Target, a DUF2442 domain-containing protein from Pseudomonadota: MTPTAINIITAEQVGDFRIRLEFDDRTEQTVDFKPFLTHALHPDIRAWLDPARFATFRLEYGELVWGDYDLCFPVIDLYRNQIEHSASLEAVA

Starting nanobody, numbered sequentially along its chain: QLQLVESGGGLVQAGGSMRLSCAASRNYGGYYEGWHRQAPGKQRELVAKIEYEYTYYADSVKGRFTISRDNTKNTVYLQMNSLKVEDTAVYYCAAFLYEEARMYWGQGTQVTVSS

Modelled complex:
């Protein structure tokens, strides 16, 4: 039997690029997206460093989404507060 | 670049079964995959997803649809049983590319359920 995915039930912006998330098991995480966005290699992802664009996030089906999934994160990564990937991706030039 | 190709759609009678496949052009880690659908005049909706070992199903399809992954073939499946006319839609495969933190989408496959 495959475990059921965890869902986000509330998302509240609490800083420039910080969002407080509550999950359906009542766990909370405050995730800082600025390090990820600053280190992203693709300009389409870095474009979300605009505060007005970043603020357009929404919840859909328990997922945190910008645009038409133009920026998104697996809910499990948000739950673990681990959205920064390996340094090797940050070092590619 | 990640390319996704859906297959398996078509016409089926209500109560019937159908299996959709989504083949990826390369290994992308099997991190997060999903199936979405868009019925005429409606917004696209999430039908099923896998994140790591976890699955999600929309309430309208629970018990009838099963998502699965074959990592050796970079392929995701949607088994659809007990189909209803309301399941008629274009079904889109989605896969998350870890390096870019964004979704890639297939072009969709039509599923039409006739009464």

All structures and effects on binding described here are computed predictions, and none has been measured.

## Mutant 1

With Tyr52 to Ala in CDR2, the binder is predicted to bind the target less well. The tyrosine lies against target Ile76 and Asp77 and hydrogen-bonds to the aspartate, whereas alanine keeps no stable contact. Binder Tyr31 now reaches target Ile76, but this apparently does not replace the ring and its hydroxyl. The starting design remains the baseline.

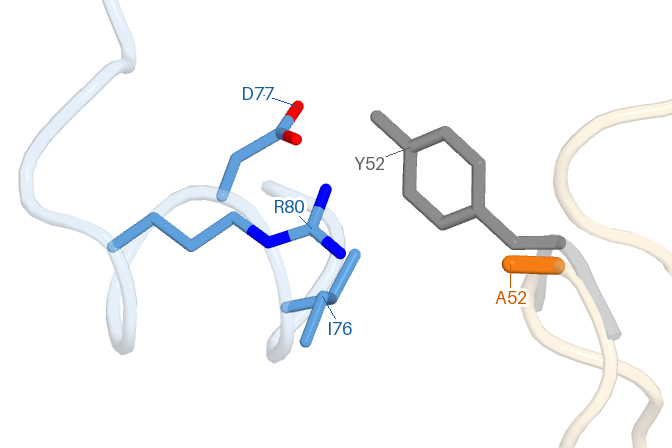
Tyr52 to Ala beside target Ile76, Asp77 and Arg80, with the old side chain in gray, the new one in orange and target residues in blue. Here and below, any dashes link polar atoms that lie close in one sampled model; some don't hold up in repeat predictions, and the text doesn't count them.

## Mutant 2

Predicted binding with Lys49 to Trp worsens sharply. This CDR2 lysine forms a salt bridge with target Glu63, which the bulky, uncharged indole cannot do. The mutant is not placed reliably on the target, so lost charge pairing and crowding are only possible explanations. Lys49 is kept.

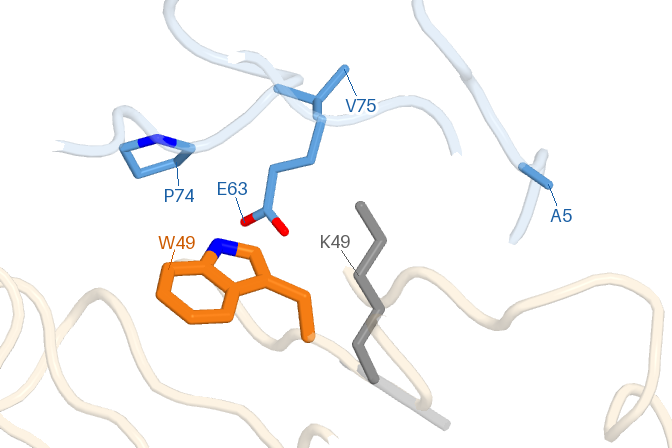
Lys49 to Trp near target Ala5, Glu63, Pro74 and Val75.

## Mutant 3

Tyr32 to Met, in CDR1, gives a gain in predicted affinity. A hydrogen bond to target Glu63 is exchanged for nonpolar contact with target Pro74, which binder Tyr52 now also touches. The flexible methionine may fit the proline ring well in this setting. This mutant becomes the baseline.

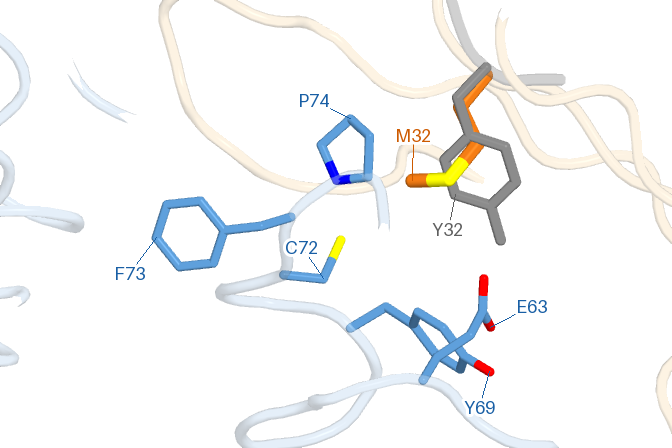
Tyr32 to Met among target Glu63, Tyr69, Cys72, Phe73 and Pro74.

## Mutant 4

The Met103 to Leu mutant is modelled as a binder about equivalent to the baseline. Either CDR3 residue rests on target Tyr69 and shares a main-chain hydrogen bond with it. Leucine adds contact with target Cys72, while binder Arg102 loses its salt bridge to target Asp44. Both hydrophobic side chains seem suitable, and Met103 stays.

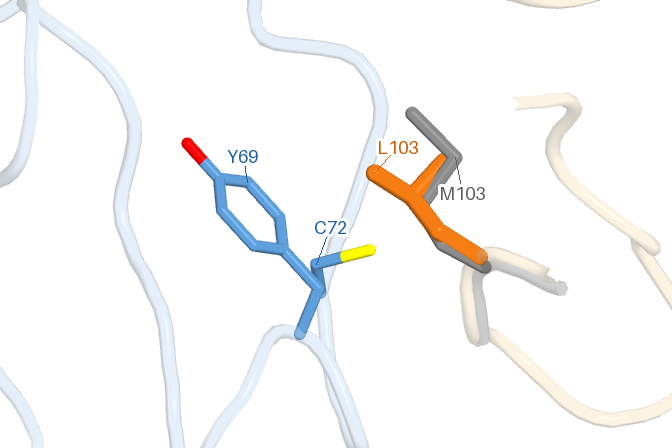
Met103 to Leu beside target Tyr69 and Cys72.

## Mutant 5

The model indicates that Glu51 to Thr with Tyr98 to Phe greatly weakens the interface, and it finds no dependable binding arrangement. In the baseline, binder Glu51 lies along target Pro74 to Ile76 and hydrogen-bonds to the backbone of Val75 and Ile76, despite the nearby negative charge of target Glu63. Binder Tyr98 hydrogen-bonds to target Asp77. Threonine may be too short to reach, and phenylalanine lacks the hydroxyl, so either could be responsible. Neither is kept.

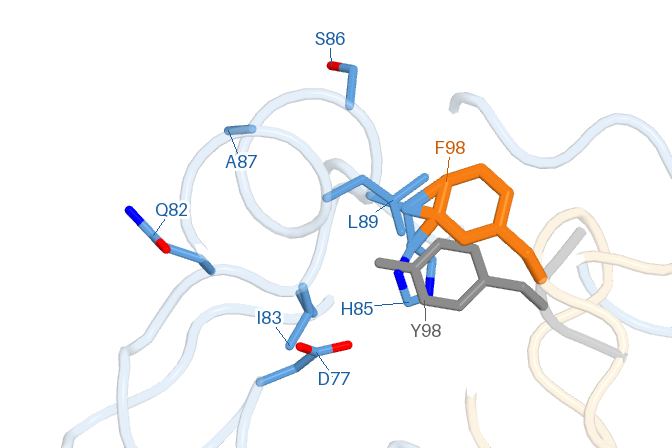
Tyr98 to Phe near target Asp77, Ile83, His85 and Ser86.

## Mutant 6

For Arg102 to Tyr in CDR3, the computed verdict is strongly unfavorable. Arginine forms a salt bridge with target Asp44 and lies against Asp70, while tyrosine meets target His42 and Ile45 instead. The main-chain hydrogen bonds from binder Ala101 to target Cys72 and from binder Met103 to target Tyr69 also disappear. Arginine may help seat the loop on this acidic surface, and it is retained.

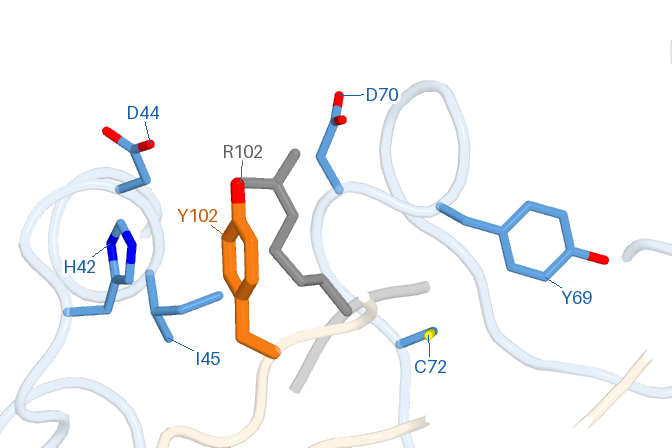
Arg102 to Tyr among target His42, Asp44, Ile45 and Asp70.

## Mutant 7

With Glu53 to Asp and Tyr54 to Lys in place, the binder is expected to bind more weakly. Position 53 has little contact with the target in either form. Tyr54 spans target Pro3, Thr4, Ala5 and Ile76, of which lysine keeps only Thr4 and Ala5, and binder Thr55 loses its backbone bond to Ala5. Loss of the ring is the likelier cause, although it is not isolated. The baseline is unchanged.

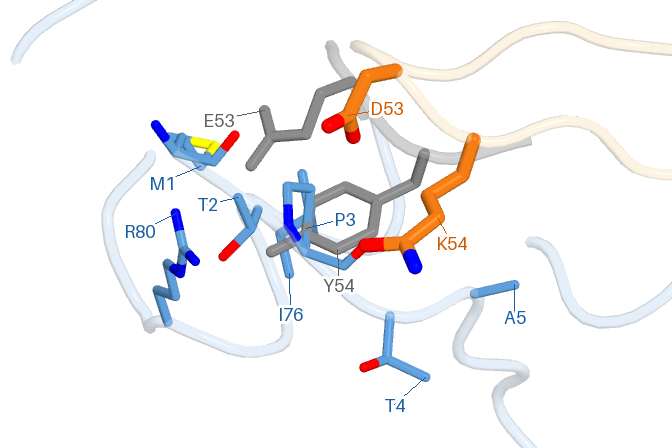
Glu53 to Asp and Tyr54 to Lys beside target Met1 through Ala5, Ile76 and Arg80.

## Mutant 8

Predicted binding with Glu100 to Arg improves. Both CDR3 residues touch target His42, but arginine also hydrogen-bonds to it. Removing a negative charge from a loop that faces target Asp44 and Asp70 may help as well. Binder Arg102 gives up its salt bridge to Asp44 and pairs with Asp70. Arg100 joins Met32 in the baseline.

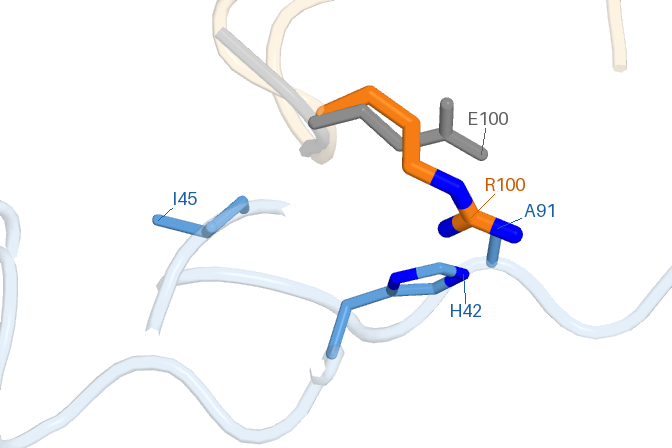
Glu100 to Arg near target His42, Ile45 and Ala91.

## Mutant 9

The reversion Met32 to Tyr leaves predicted affinity about level with the baseline. Tyrosine recovers its hydrogen bond to target Glu63 and this time also contacts target Pro74. Reaching the proline may therefore matter more than which residue does so, which would explain why methionine's earlier advantage is absent here. Met32 stays.

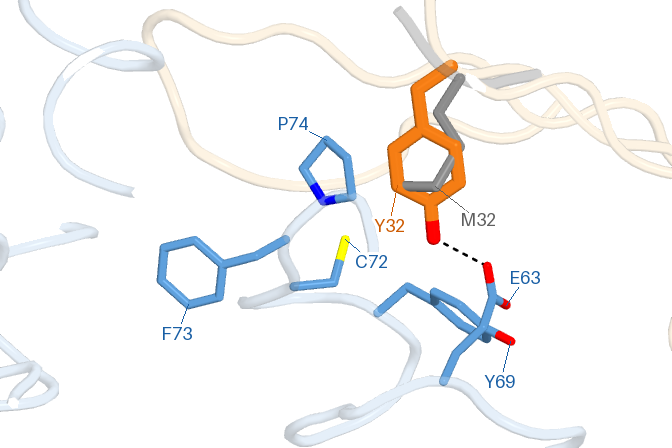
Met32 to Tyr among target Glu63, Tyr69, Cys72, Phe73 and Pro74.

## Mutant 10

The Glu53 to Phe mutant behaves much like the baseline in the prediction. Both side chains only graze target Thr2 and Pro3. Indifference to so large a change in charge and shape suggests that this CDR2 position contributes little to the interface. The substitution is not adopted.

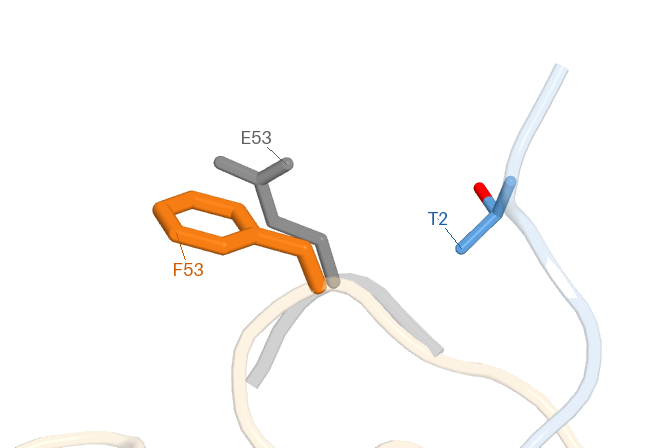
Glu53 to Phe near target Thr2.

## Mutant 11

According to the model, Met32 to Tyr together with Met103 to Leu leaves the interface about as strong as before. Tyrosine again engages target Glu63 and Pro74, while leucine keeps the backbone bond to target Tyr69 and extends to Cys72. This agrees with the neutral result of each in mutants 4 and 9, and the baseline keeps both methionines.

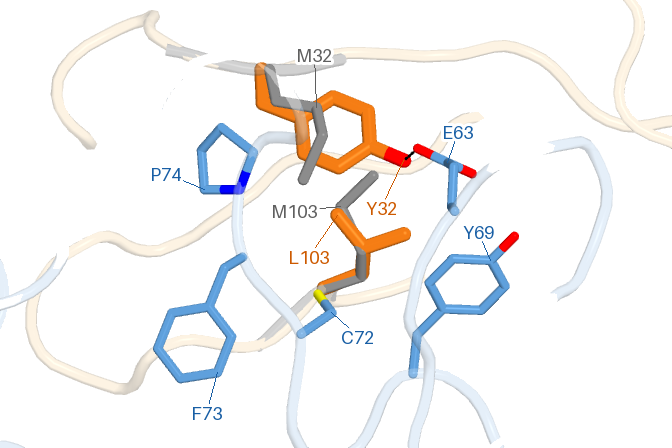
Met32 to Tyr and Met103 to Leu around target Glu63, Tyr69, Cys72 and Pro74.

## Mutant 12

For Phe96 to Val, the binding prediction is highly unfavorable. The CDR3 phenyl ring covers target Cys72 and Pro74, whereas valine scarcely reaches Cys72. Binder Glu51 also loses its packing against target Ile76, and binder Arg102 its salt bridge to target Asp70. Since valine is also hydrophobic, the size and shape of the ring appear to matter. Phe96 is kept.

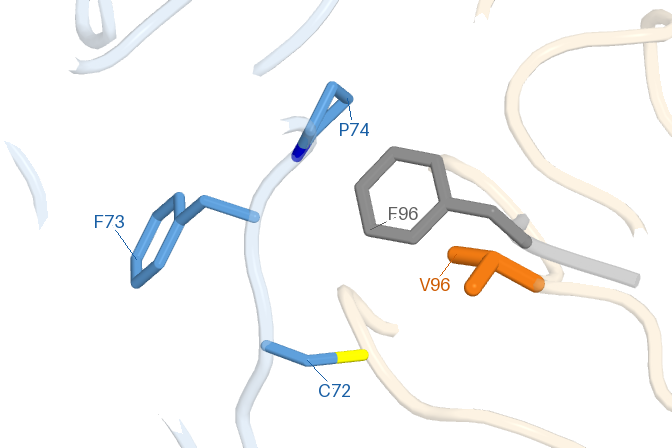
Phe96 to Val beside target Cys72, Phe73 and Pro74.

## Mutant 13

With Tyr54 to Phe in place, the binder is predicted to bind about as well as the baseline. Phenylalanine preserves the contacts with target Pro3, Thr4, Ala5 and Ile76. Read alongside mutant 7, this suggests that the ring does the work and the hydroxyl is dispensable. The baseline keeps Tyr54.

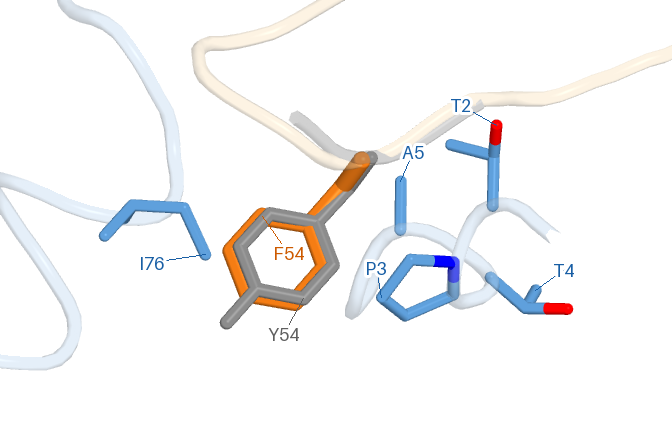
Tyr54 to Phe beside target Thr2 through Ala5 and Ile76.

## Mutant 14

Computed binding with Arg102 to Trp worsens greatly. Tryptophan spreads over target His42, Asp44, Ile45 and Asp70 but cannot reproduce arginine's salt bridge to Asp70. As with tyrosine at this position, aromatic contact seems a poor substitute for a positive charge near the aspartates. Arg102 stays.

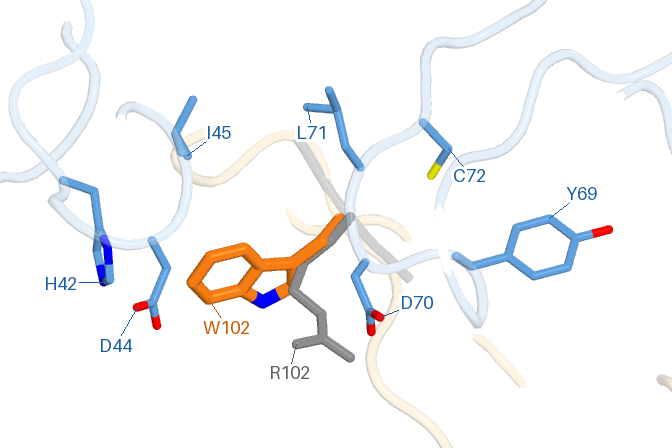
Arg102 to Trp among target His42, Asp44, Ile45 and Asp70.

## Mutant 15

Arg100 to Asn with Ala101 to Pro produces a large loss of predicted affinity. Asparagine touches target His42 and Ile45 but lacks arginine's hydrogen bond to the histidine. Proline keeps alanine's contact with target Phe36 and its backbone bond to Cys72, and adds target Ile45 and Leu71. These contacts do not explain so large a drop, though proline might strain the loop. Both substitutions are discarded.

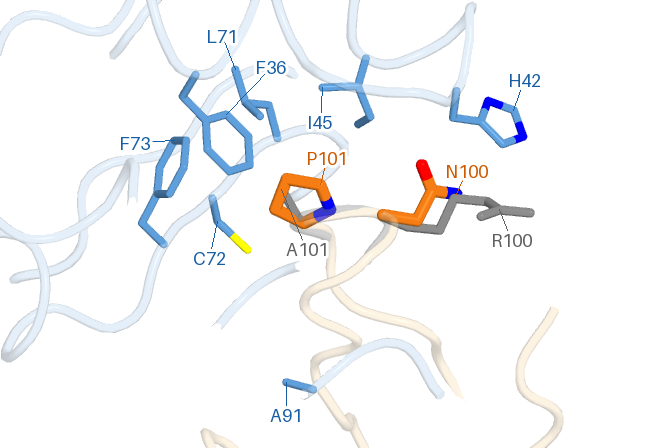
Arg100 to Asn and Ala101 to Pro near target Phe36, His42, Ile45, Leu71 and Cys72.

## Mutant 16

The mutant combining Arg100 to Gly and Met103 to Leu is modelled as an improved binder. Glycine gives up the hydrogen bond to target His42 and only brushes the surface, while leucine retains target Tyr69 and adds Cys72. Elsewhere, binder Tyr31 and Leu97 gain contact with target Glu90.

Leu103 is neutral in mutants 4 and 11, which hints that glycine's flexibility lets CDR3 settle differently, but glycine is not tested alone. Like arginine, it also lacks the negative charge of the original Glu100. Both substitutions enter the baseline.

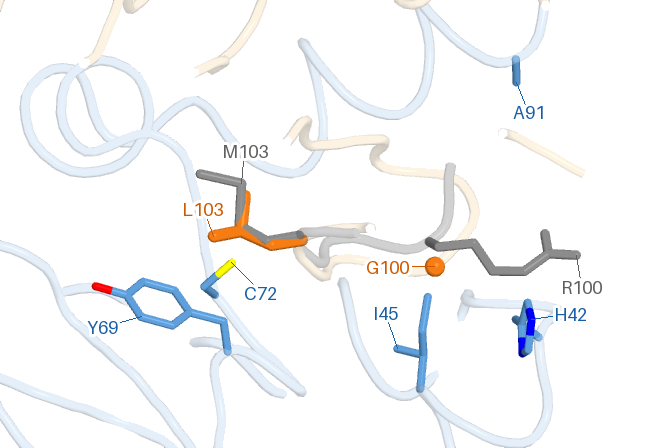
Arg100 to Gly and Met103 to Leu near target His42, Ile45, Tyr69 and Cys72.

## Mutant 17

The model finds that Tyr31 to Asn with Glu99 to Arg severely weakens the interface. Both original residues engage target Glu90, Tyr31 by packing and Glu99 through a backbone hydrogen bond, and neither replacement holds a lasting contact. Binder Tyr98 also loses touch with target Phe36 and Phe73, suggesting a wider disturbance of CDR3. The two effects cannot be separated, and neither substitution is kept.

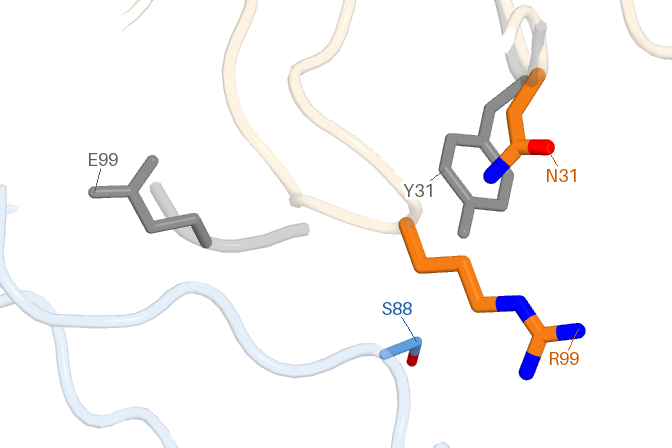
Tyr31 to Asn and Glu99 to Arg with target Ser88, the previous binder superimposed on the new pose.

## Mutant 18

For Tyr56 to Ser with Tyr98 to Asn, the predicted effect on binding is very unfavorable. Position 56 only skims the target in either form. In this baseline, Tyr98 nestles among target Phe36, Phe73, Pro74, Ile83, Ser86, Ala87 and Glu90 and hydrogen-bonds to Asp77, whereas asparagine makes only glancing contact with Phe36 and His85. Vacating this largely hydrophobic pocket probably dominates, though a contribution from Ser56 is not excluded. The baseline stands.

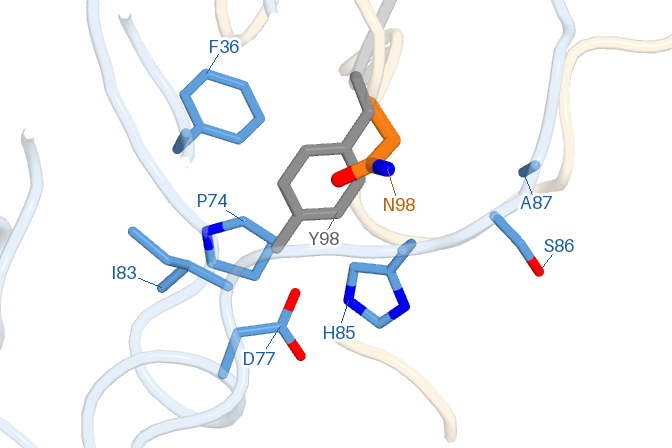
Tyr98 to Asn among target Phe36, Pro74, Asp77, Ile83 and His85.

## Mutant 19

With Thr55 to Ile and Leu97 to Arg in place, the binder is expected to bind about as well as before. Isoleucine loses threonine's contact with target Thr2 and its main-chain hydrogen bonds to Pro3 and Ala5. Arginine stays against target Glu90, as leucine does, and adds a salt bridge. The loss and gain may cancel, or both may be small. Neither substitution is carried forward.

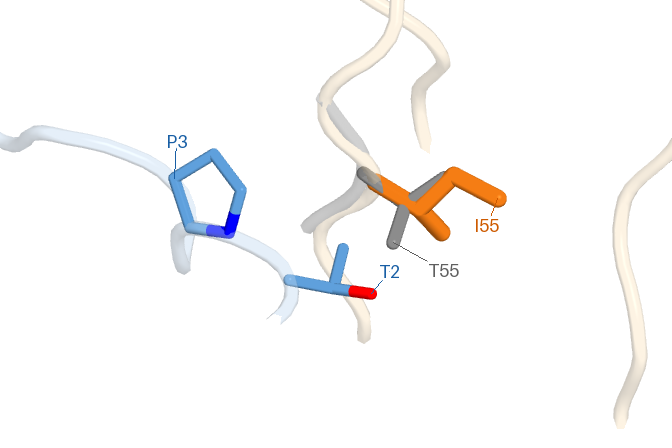
Thr55 to Ile beside target Thr2 and Pro3.

## Final design and target preferences

The best design is mutant 16, which differs from the start by Tyr32 to Met, Glu100 to Gly and Met103 to Leu. It is predicted to bind far better than the starting nanobody, and its interface is modelled with confidence.

Final sequence: QLQLVESGGGLVQAGGSMRLSCAASRNYGGYMEGWHRQAPGKQRELVAKIEYEYTYYADSVKGRFTISRDNTKNTVYLQMNSLKVEDTAVYYCAAFLYEGARLYWGQGTQVTVSS

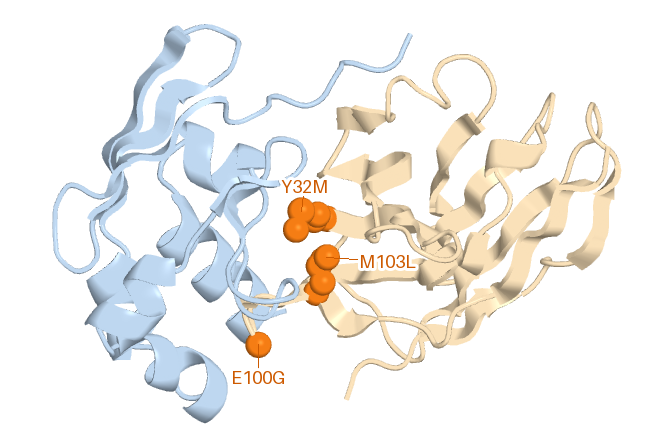
The final complex, with the target in pale blue, the binder in pale orange and the side chains that differ from the start as orange spheres.

The predictions favor aromatic side chains on and around the target segment from Cys72 to Asp77. Binder Phe96 covers Cys72 to Pro74, while Tyr52 and Tyr98 each combine ring packing with a hydrogen bond to target Asp77. At binder position 54, either Tyr or Phe links target Ile76 to the target's N-terminal residues.

They also favor positive charges opposite the target's acidic residues, with binder Lys49 facing Glu63 and binder Arg102 facing Asp70 or Asp44. The favored pose retains hydrogen bonds to the target backbone from binder Glu51, Ala101 and Leu103. Its framework contacts with target Tyr61, Asp68 and Tyr69 are untested.

Other binder positions allow more choice. Position 32 accepts Met, or Tyr when it reaches target Pro74, position 103 accepts Met or Leu, and position 53 tolerates even Phe. At position 100, Arg is preferred to Glu, and Gly paired with Leu103 does better still.

The predictions argue against shrinking Tyr52 or Phe96 and against replacing Lys49 or Arg102 with an aromatic residue, even one that touches more of the target. On the less direct evidence of paired substitutions, they also discourage removing the rings at binder positions 31, 54 and 98, altering Glu51 or Glu99, and placing proline at position 101.